The target was a DNA-binding transcriptional regulator of the MarR family.

Target sequence: MKHRLVYLLNVGHRRLQRWSQARAARGGVTAAQSGLLFFLGTHDGALMSEAAAALDLGAPGMSGLADRTERAGLIERRADENDGRASRLWLTDAGRSARQRAKAGMTDLNARLTEGFTEAEIDVVARWLTSLQTRFPVAGDEGDGGDGGDERDERDD

Starting binder sequence: GEDDEDDLSDEEYDRRTERIQSRYVFRALLYMHNQGMDPGSPEGLRVLRRAWRRARREVRQLR

Predicted complex (target, then binder):
Amino acid sequence: MKHRLVYLLNVGHRRLQRWSQARAARGGVTAAQSGLLFFLGTHDGALMSEAAAALDLGAPGMSGLADRTERAGLIERRADENDGRASRLWLTDAGRSARQRAKAGMTDLNARLTEGFTEAEIDVVARWLTSLQTRFPVAGDEGDGGDGGDERDERDD
Amino acid sequence: GEDDEDDLSDEEYDRRTERIQSRYVFRALLYMHNQGMDPGSPEGLRVLRRAWRRARREVRQLR
């Protein structure tokens, strides 16, 4: 049923995206917030300027993300001891917990996706889905497989 | 309506910004998961940086 496979693929993708966003809105953490929490997991107490540089956020973008994450109770903003005009970002206990749940969430997602199917059945599905990458190449795959962006970003795969 | 795309309130701009950022970061997290990559590692943070850079390009189209 070739017709149903394209439809099912599109619906499944959209459902997964909506489910992930709805879970974040229902007291979870958005993916953007999770990214900040992952950074702070290895850079707790970083200056806002350091976080902005590390994540390639502009100052307004960093301020907005920090505001939303602080409102969610996941970080605290404190004045720097040596420069009272600078702010440092610290994980709260809730933030550390949210970071761990975000880290585990992809594993949980795979378990949810495979529920009710045998390992052999999932192997067939995985092989089929993987094959689509070679059957439907896009221009970026041949010349843009690296981490692209600035002048150091050479596309030689 | 169409005012949401051409003349966005600050609230709607922030909401759309969060949605765009989360879409790109979610894709990066999937990529890192498939590679066995820790998101907090130097490699993982580089992937996250690229995701935010791409999100910023789209966010600039809001205003």

All structures and outcomes here were computed rather than measured, so read every effect on binding as a prediction.

Trial 1 made Arg27→Lys in the binder's first helix, where the arginine only grazed target Gln17. Predicted affinity was essentially unchanged, and the starting sequence remained the working design. The lysine found no lasting partner, so this exchange of positive side chains probably lay too far toward the edge of the interface to matter.

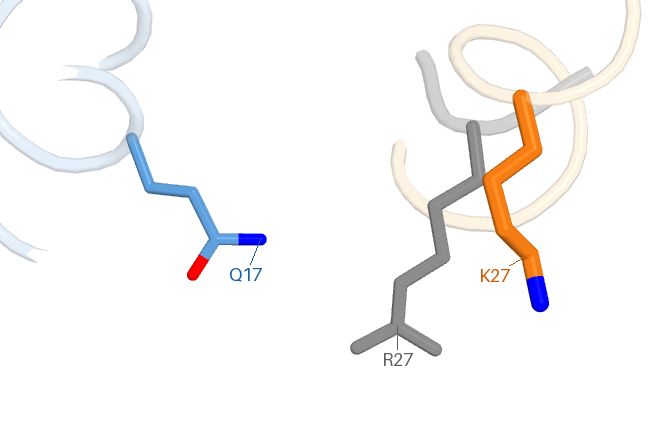
Arg27→Lys near target Gln17, with the old side chain in gray, the new one in orange and the target in blue. Each close-up shows one of several predicted models, with close polar atoms joined by dashes; some don't hold up in repeat predictions, and the text doesn't count them.

Trial 2 made Leu45→Ile in the second helix, where the leucine rested against target Phe39. The substitution was predicted to stabilize the complex and was kept. Isoleucine met the same ring, so the contacts alone did not explain the gain, though branching closer to the backbone may have given a snugger hydrophobic fit.

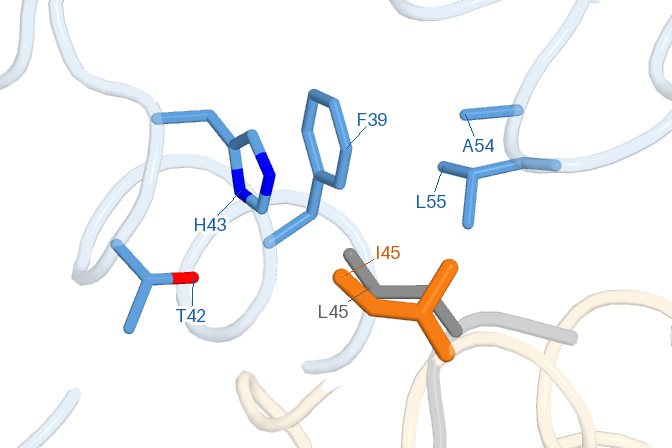
Leu45→Ile with target Phe39, Thr42 and Leu55.

Trial 3 tested Trp52→Phe in the second helix. The tryptophan lay in a nonpolar patch formed by target Ala32, Gly35, Leu55, Leu57 and Leu65. Predicted affinity was higher, and Phe52 joined the working design. It retained those neighbors except Gly35, while binder Asp14 gained a salt bridge to target Arg68 and binder Arg56 reached target Leu57. The smaller ring may have filled the patch while letting the helices settle better around it.

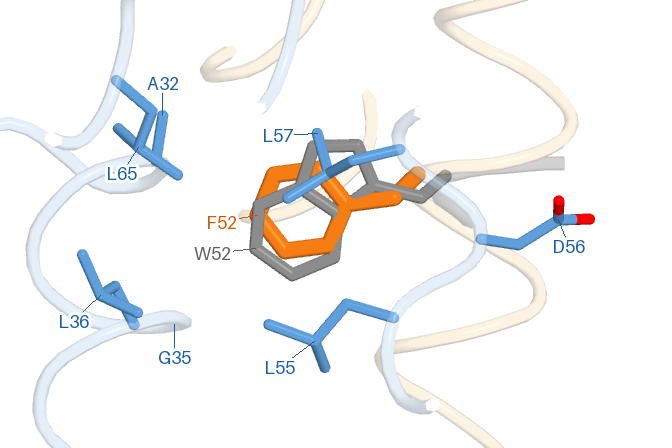
Trp52→Phe among target Ala32, Gly35, Leu55, Leu57 and Leu65.

In trial 4, Phe26→Leu replaced a first-helix ring that leaned on target Met106. The predicted effect was neutral, so Phe26 stayed. Leucine also touched Met106, and binder Leu30 picked up target Leu109, but binder Asp38 lost its salt bridge to target Lys103. A nonpolar side chain seemed sufficient here, with or without a ring.

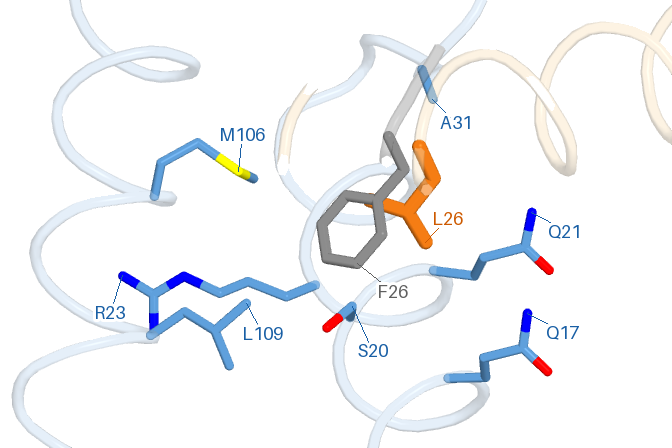
Phe26→Leu with target Ser20, Met106 and Leu109.

Trial 5 combined Arg23→Ala + Arg49→Glu. Binder Arg23, in the first helix, brushed target Gln17, while Arg49, in the second, lay along target Ala54, Leu55 and Asp56. Predicted affinity hardly moved, and neither substitution was kept. Ala23 still skimmed Gln17, and Glu49 held the same neighbors despite bringing a negative charge near Asp56. Position 49 probably relied little on its charge.

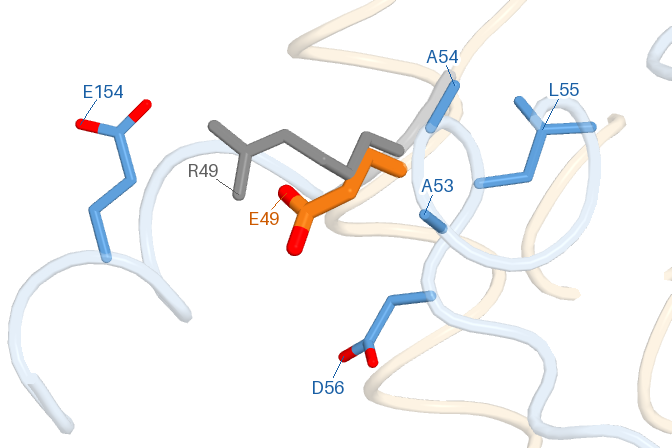
Arg49→Glu beside target Ala54, Leu55 and Asp56.

Trial 6 made Arg49→Lys + Arg53→Glu. Arg49 ran along target Ala54 to Asp56, and Arg53, a helical turn further on, formed a salt bridge with target Asp56 and touched Glu154. The pair was computed to be neutral and was set aside. Lys49 preserved the old contacts, while Glu53 stayed against Asp56 despite their like charges. That tolerance suggested the salt bridge was worth little, as is common where water competes for charged groups.

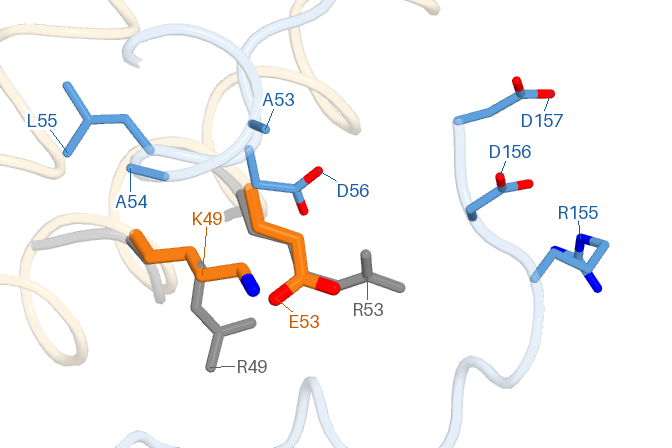
Arg49→Lys + Arg53→Glu with target Ala54, Leu55 and Asp56.

Trial 7 paired Val25→Ile + Arg53→Leu. The first-helix valine sat against target Ala31 and Ala32, and the arginine met target Asp56 and Glu154. Predicted stability stayed level, leaving the working design as it was. Ile25 touched the same alanines, and Leu53 contacted Asp56 without a salt bridge. There appeared to be room for an extra carbon at position 25, but no evident reward.

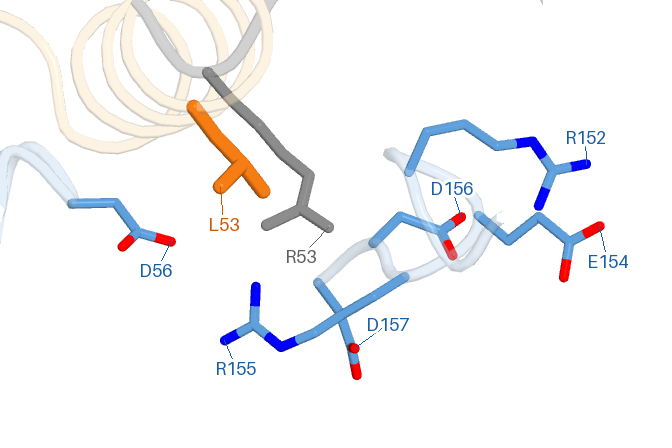
Arg53→Leu near target Asp56 and Glu154.

Trial 8 tried Phe52→Tyr on the ring nestled among target Ala32, Leu55, Leu57 and Leu65. Predicted affinity was about the same, and phenylalanine was retained. Tyrosine hydrogen-bonded to the backbone of target Ala32 and Leu36 and lay against Gly35 and the same leucines as before. The new bonds may only have repaid the cost of taking its hydroxyl out of water.

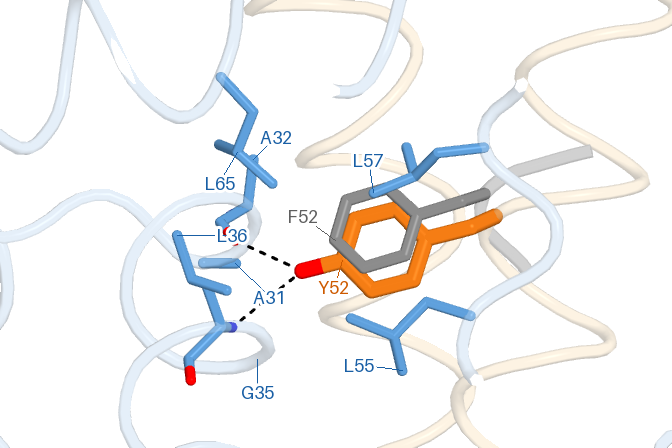
Phe52→Tyr with target Ala32, Gly35, Leu36, Leu55, Leu57 and Leu65.

In trial 9, Arg53→Tyr replaced the arginine that paired with target Asp56 and touched Glu154. The predicted effect was negligible, and the substitution was dropped. The tyrosine rested against target Asp56 and Asp147 with no salt bridge, again suggesting that position 53 did not need a positive charge.

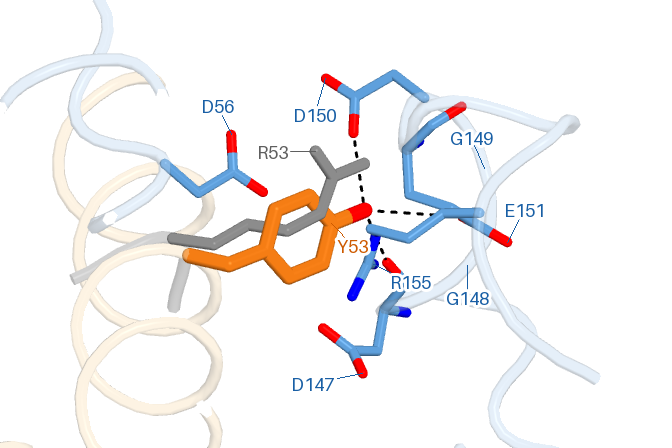
Arg53→Tyr near target Asp56 and Asp147.

Trial 10 made His33→Ile toward the end of the first helix, where histidine contacted target Met106 and Thr107. It was computed to be neither favorable nor unfavorable and was not kept. Isoleucine touched target Met106 and Asn110, and binder Leu30 gained target Leu109. Making this position more hydrophobic was apparently not enough to help.

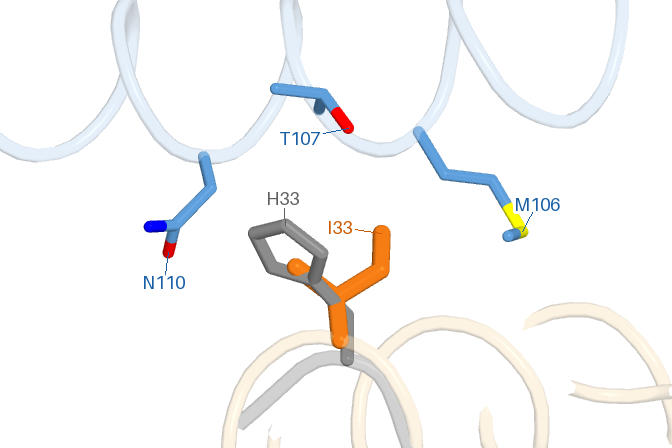
His33→Ile with target Met106, Thr107 and Asn110.

Trial 11 combined Arg27→Ile + His33→Ala. In the working design, Arg27 made only glancing contact with target Asp144, and His33 lay against target Met106 and Thr107. Together the substitutions were predicted to stabilize the complex, and both were carried forward. Ile27 just brushed target Gln17, and Ala33 kept Met106.

Along the first helix, binder Arg23, Phe26 and Leu29 gained contacts with target Gln17, Leu16 and Ala31, respectively, although binder Asp38 lost its salt bridge to target Lys103. A small, helix-favoring alanine may have let the helix seat more closely, but neither substitution was tested alone, so the credit belonged to the pair.

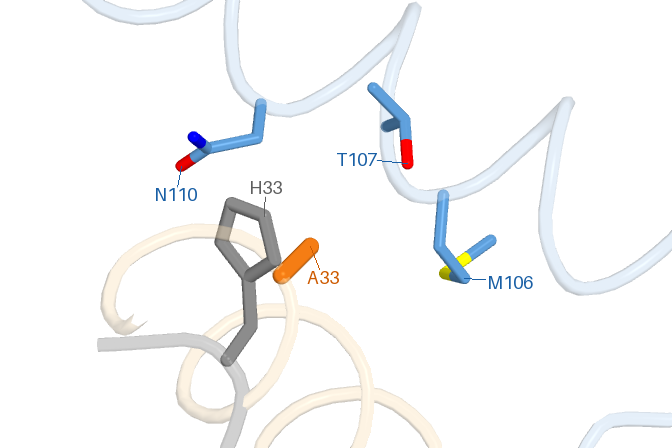
His33→Ala with target Met106, Thr107 and Asn110.

Trial 12 tested Glu18→Arg in the first helix, where glutamate hydrogen-bonded to target Thr30 and lay against Arg68. Predicted affinity was lower, so Glu18 stayed. The arginine lost Thr30 and placed its positive charge beside target Arg68, while binder Asp14 lost its salt bridges to target Arg68 and Arg71. Repulsion probably disturbed this whole cluster of polar contacts.

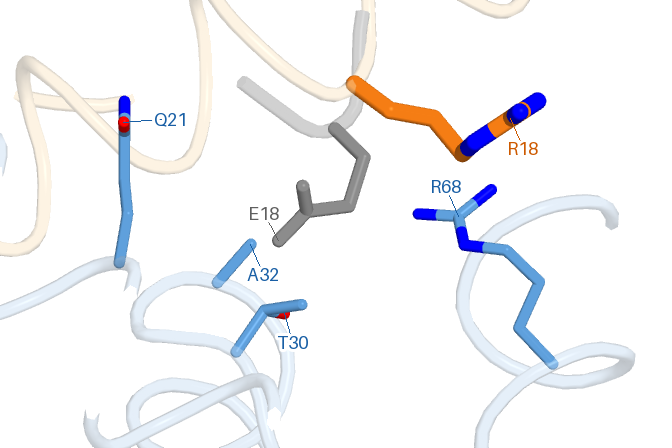
Glu18→Arg beside target Thr30 and Arg68.

Trial 13 made Val25→Phe + Arg60→Lys. Val25 fitted against target Ala31 and Ala32, and Arg60, late in the second helix, formed a salt bridge with target Asp157. The pair was predicted to destabilize the complex strongly and was rejected. The binder shifted on the target, with Phe25 now against target Ala31, Ser34 and Phe38, and Lys60 lacking a stable partner.

Binder Asp14 lost its links to target Arg68 and Arg71. New contacts from binder Asp38, Pro39 and Leu48 to target Lys103, Met106 and Phe38, respectively, did not compensate. Most likely the ring was too bulky for the valine's space, though a cost from Lys60 could not be excluded.

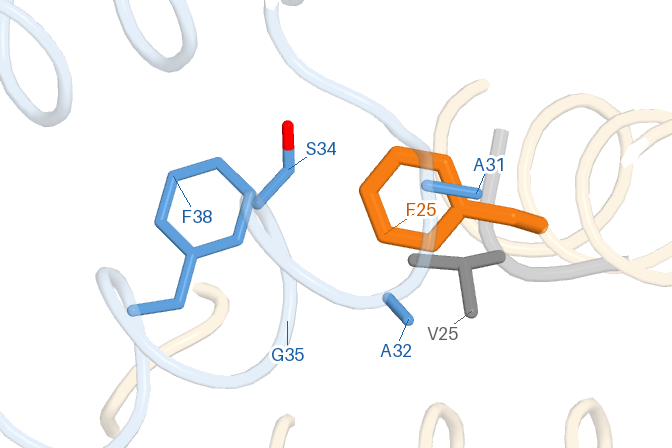
Val25→Phe with target Ala31, Ala32, Ser34 and Phe38.

Trial 14 paired Glu18→Asp + Arg56→His. Glu18 engaged target Thr30 and Arg68, while binder Arg56, in the second helix, bridged to target Asp56 and touched Leu57 and Gly58. Predicted affinity held steady, and neither was adopted. Asp18 kept the Thr30 hydrogen bond and formed a salt bridge with Arg68, whereas His56 made no consistent contact and binder Leu29 lost target Ala31. Either the gains and losses balanced, or each was small.

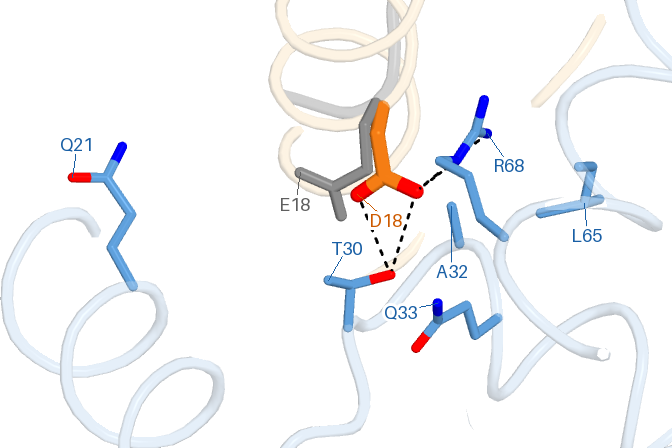
Glu18→Asp with target Thr30, Leu65 and Arg68.

Trial 15 made Glu18→Asp alone, shortening the side chain next to target Thr30 and Arg68. The predicted effect was neutral, and glutamate remained. Aspartate again made the hydrogen bond and salt bridge, while binder Leu30 gained target Asn110 and binder Leu29 lost target Ala31. Either acid seemed to suit this site, which also implied that replacing binder Arg56 had cost little.

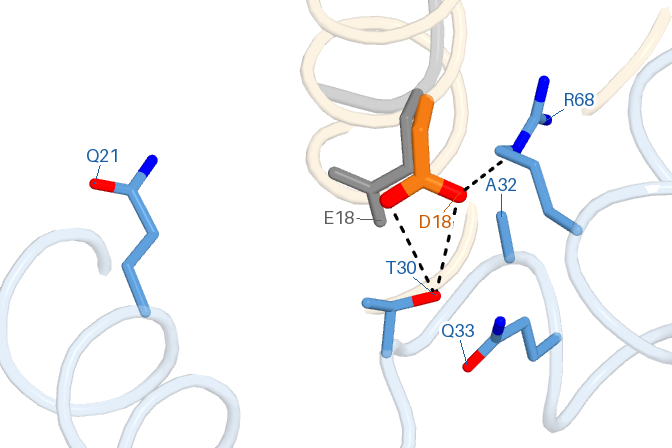
Glu18→Asp with target Thr30, Gln33 and Arg68.

In trial 16, Asn34→Ser changed a first-helix residue that scarcely reached target Asn110. Predicted stability was much the same, so Asn34 stayed. Serine's contact was just as faint, and binder Ser22 lost its packing against target Ala31. Position 34 was probably too peripheral for a swap of small polar residues to register.

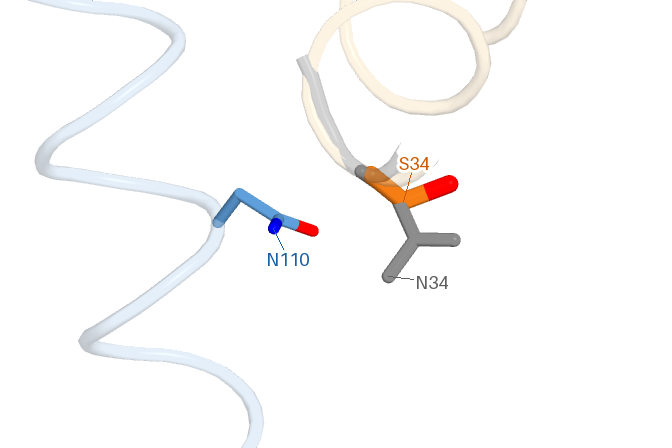
Asn34→Ser near target Asn110.

Trial 17 tried Arg49→Gln on the side chain lying along target Ala54, Leu55 and Asp56. It was computed to be neutral and was not carried forward. Glutamine hydrogen-bonded to the Ala54 backbone and kept Leu55 but left Asp56. With positive, negative and uncharged residues all tolerated, the contact they shared with Ala54 and Leu55 seemed more relevant than the group at the tip.

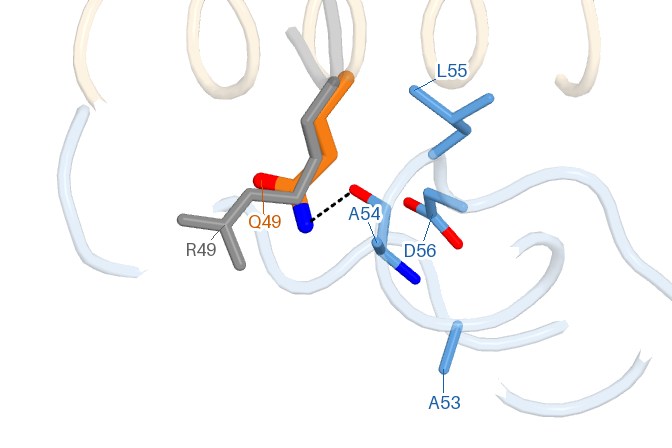
Arg49→Gln beside target Ala54, Leu55 and Asp56.

Trial 18 revisited Phe52→Tyr, now with binder Ile27 and Ala33 in place and the ring still among target Ala32, Leu55, Leu57 and Leu65. Predicted affinity showed no real change, and Phe52 stayed. Tyrosine again bonded to the backbone of target Ala32 and Leu36, while binder Ser22 stopped packing against target Ala31. As Tyr52 touched target Gly35 just as tryptophan had, ring size explained the preference here better than that contact did.

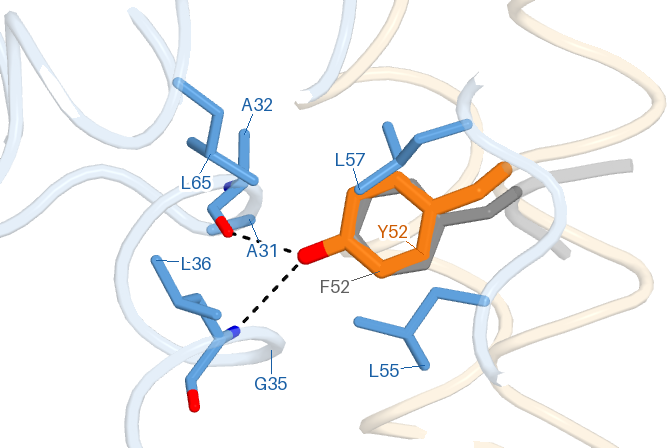
Phe52→Tyr among target Ala31, Ala32, Gly35, Leu36 and Leu55.

Trial 19 combined Val25→Ala + Phe26→Leu. Val25 met target Ala31 and Ala32, and Phe26 spanned target Leu16, Ser20, Met106 and Leu109. The predicted effect was neither positive nor negative, and the working design stood. Ala25 kept only Ala31, and Leu26 traded Leu109 for target Gln17. Binder Ser22 lost its packing with Ala31 but hydrogen-bonded to target Thr30, and binder Leu30 reached target Asn110. These adjustments may have made up for the smaller side chains.

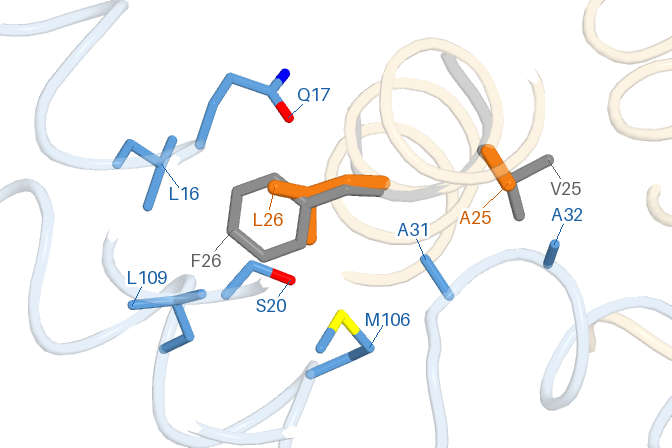
Val25→Ala + Phe26→Leu with target Leu16, Ser20, Ala31, Ala32 and Met106.

The best design overall was the one from trial 11, carrying Arg27→Ile + His33→Ala + Leu45→Ile + Trp52→Phe. Its predicted affinity was much higher than that of the starting design, and its interface was modeled with confidence.

Final binder sequence: GEDDEDDLSDEEYDRRTERIQSRYVFIALLYMANQGMDPGSPEGIRVLRRAFRRARREVRQLR

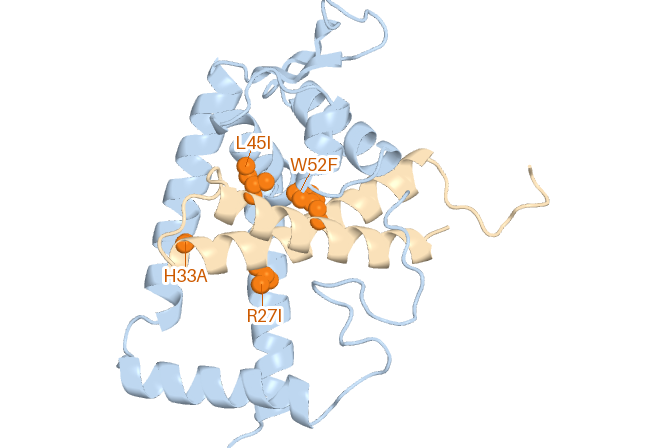
The final complex, with the target in pale blue, the binder in pale orange and the substituted side chains as orange spheres.

For this target, the predictions favored a nonpolar face with carefully sized side chains. On the binder's first helix, Val25 met target Ala31 and Ala32, while Phe26, Leu29 and Leu30 gathered around target Met106. Small or medium aliphatic residues suited position 25, phenylalanine or leucine suited 26, and Ala33 was favored together with Ile27. On the second helix, isoleucine was preferred to leucine at 45, against target Phe39, and a single aromatic ring to tryptophan at 52, among target Leu55, Leu57 and Leu65.

Among polar contacts, the predictions favored an acid at binder position 18, facing target Thr30 and Arg68, with binder Asp14 bridging to target Arg68 and Arg71 nearby. Binder positions 49, 53 and 56, around target Asp56, were more forgiving and did not individually appear to need a positive charge. The things to avoid were a positive charge at binder position 18 and, most likely, a bulky ring at 25.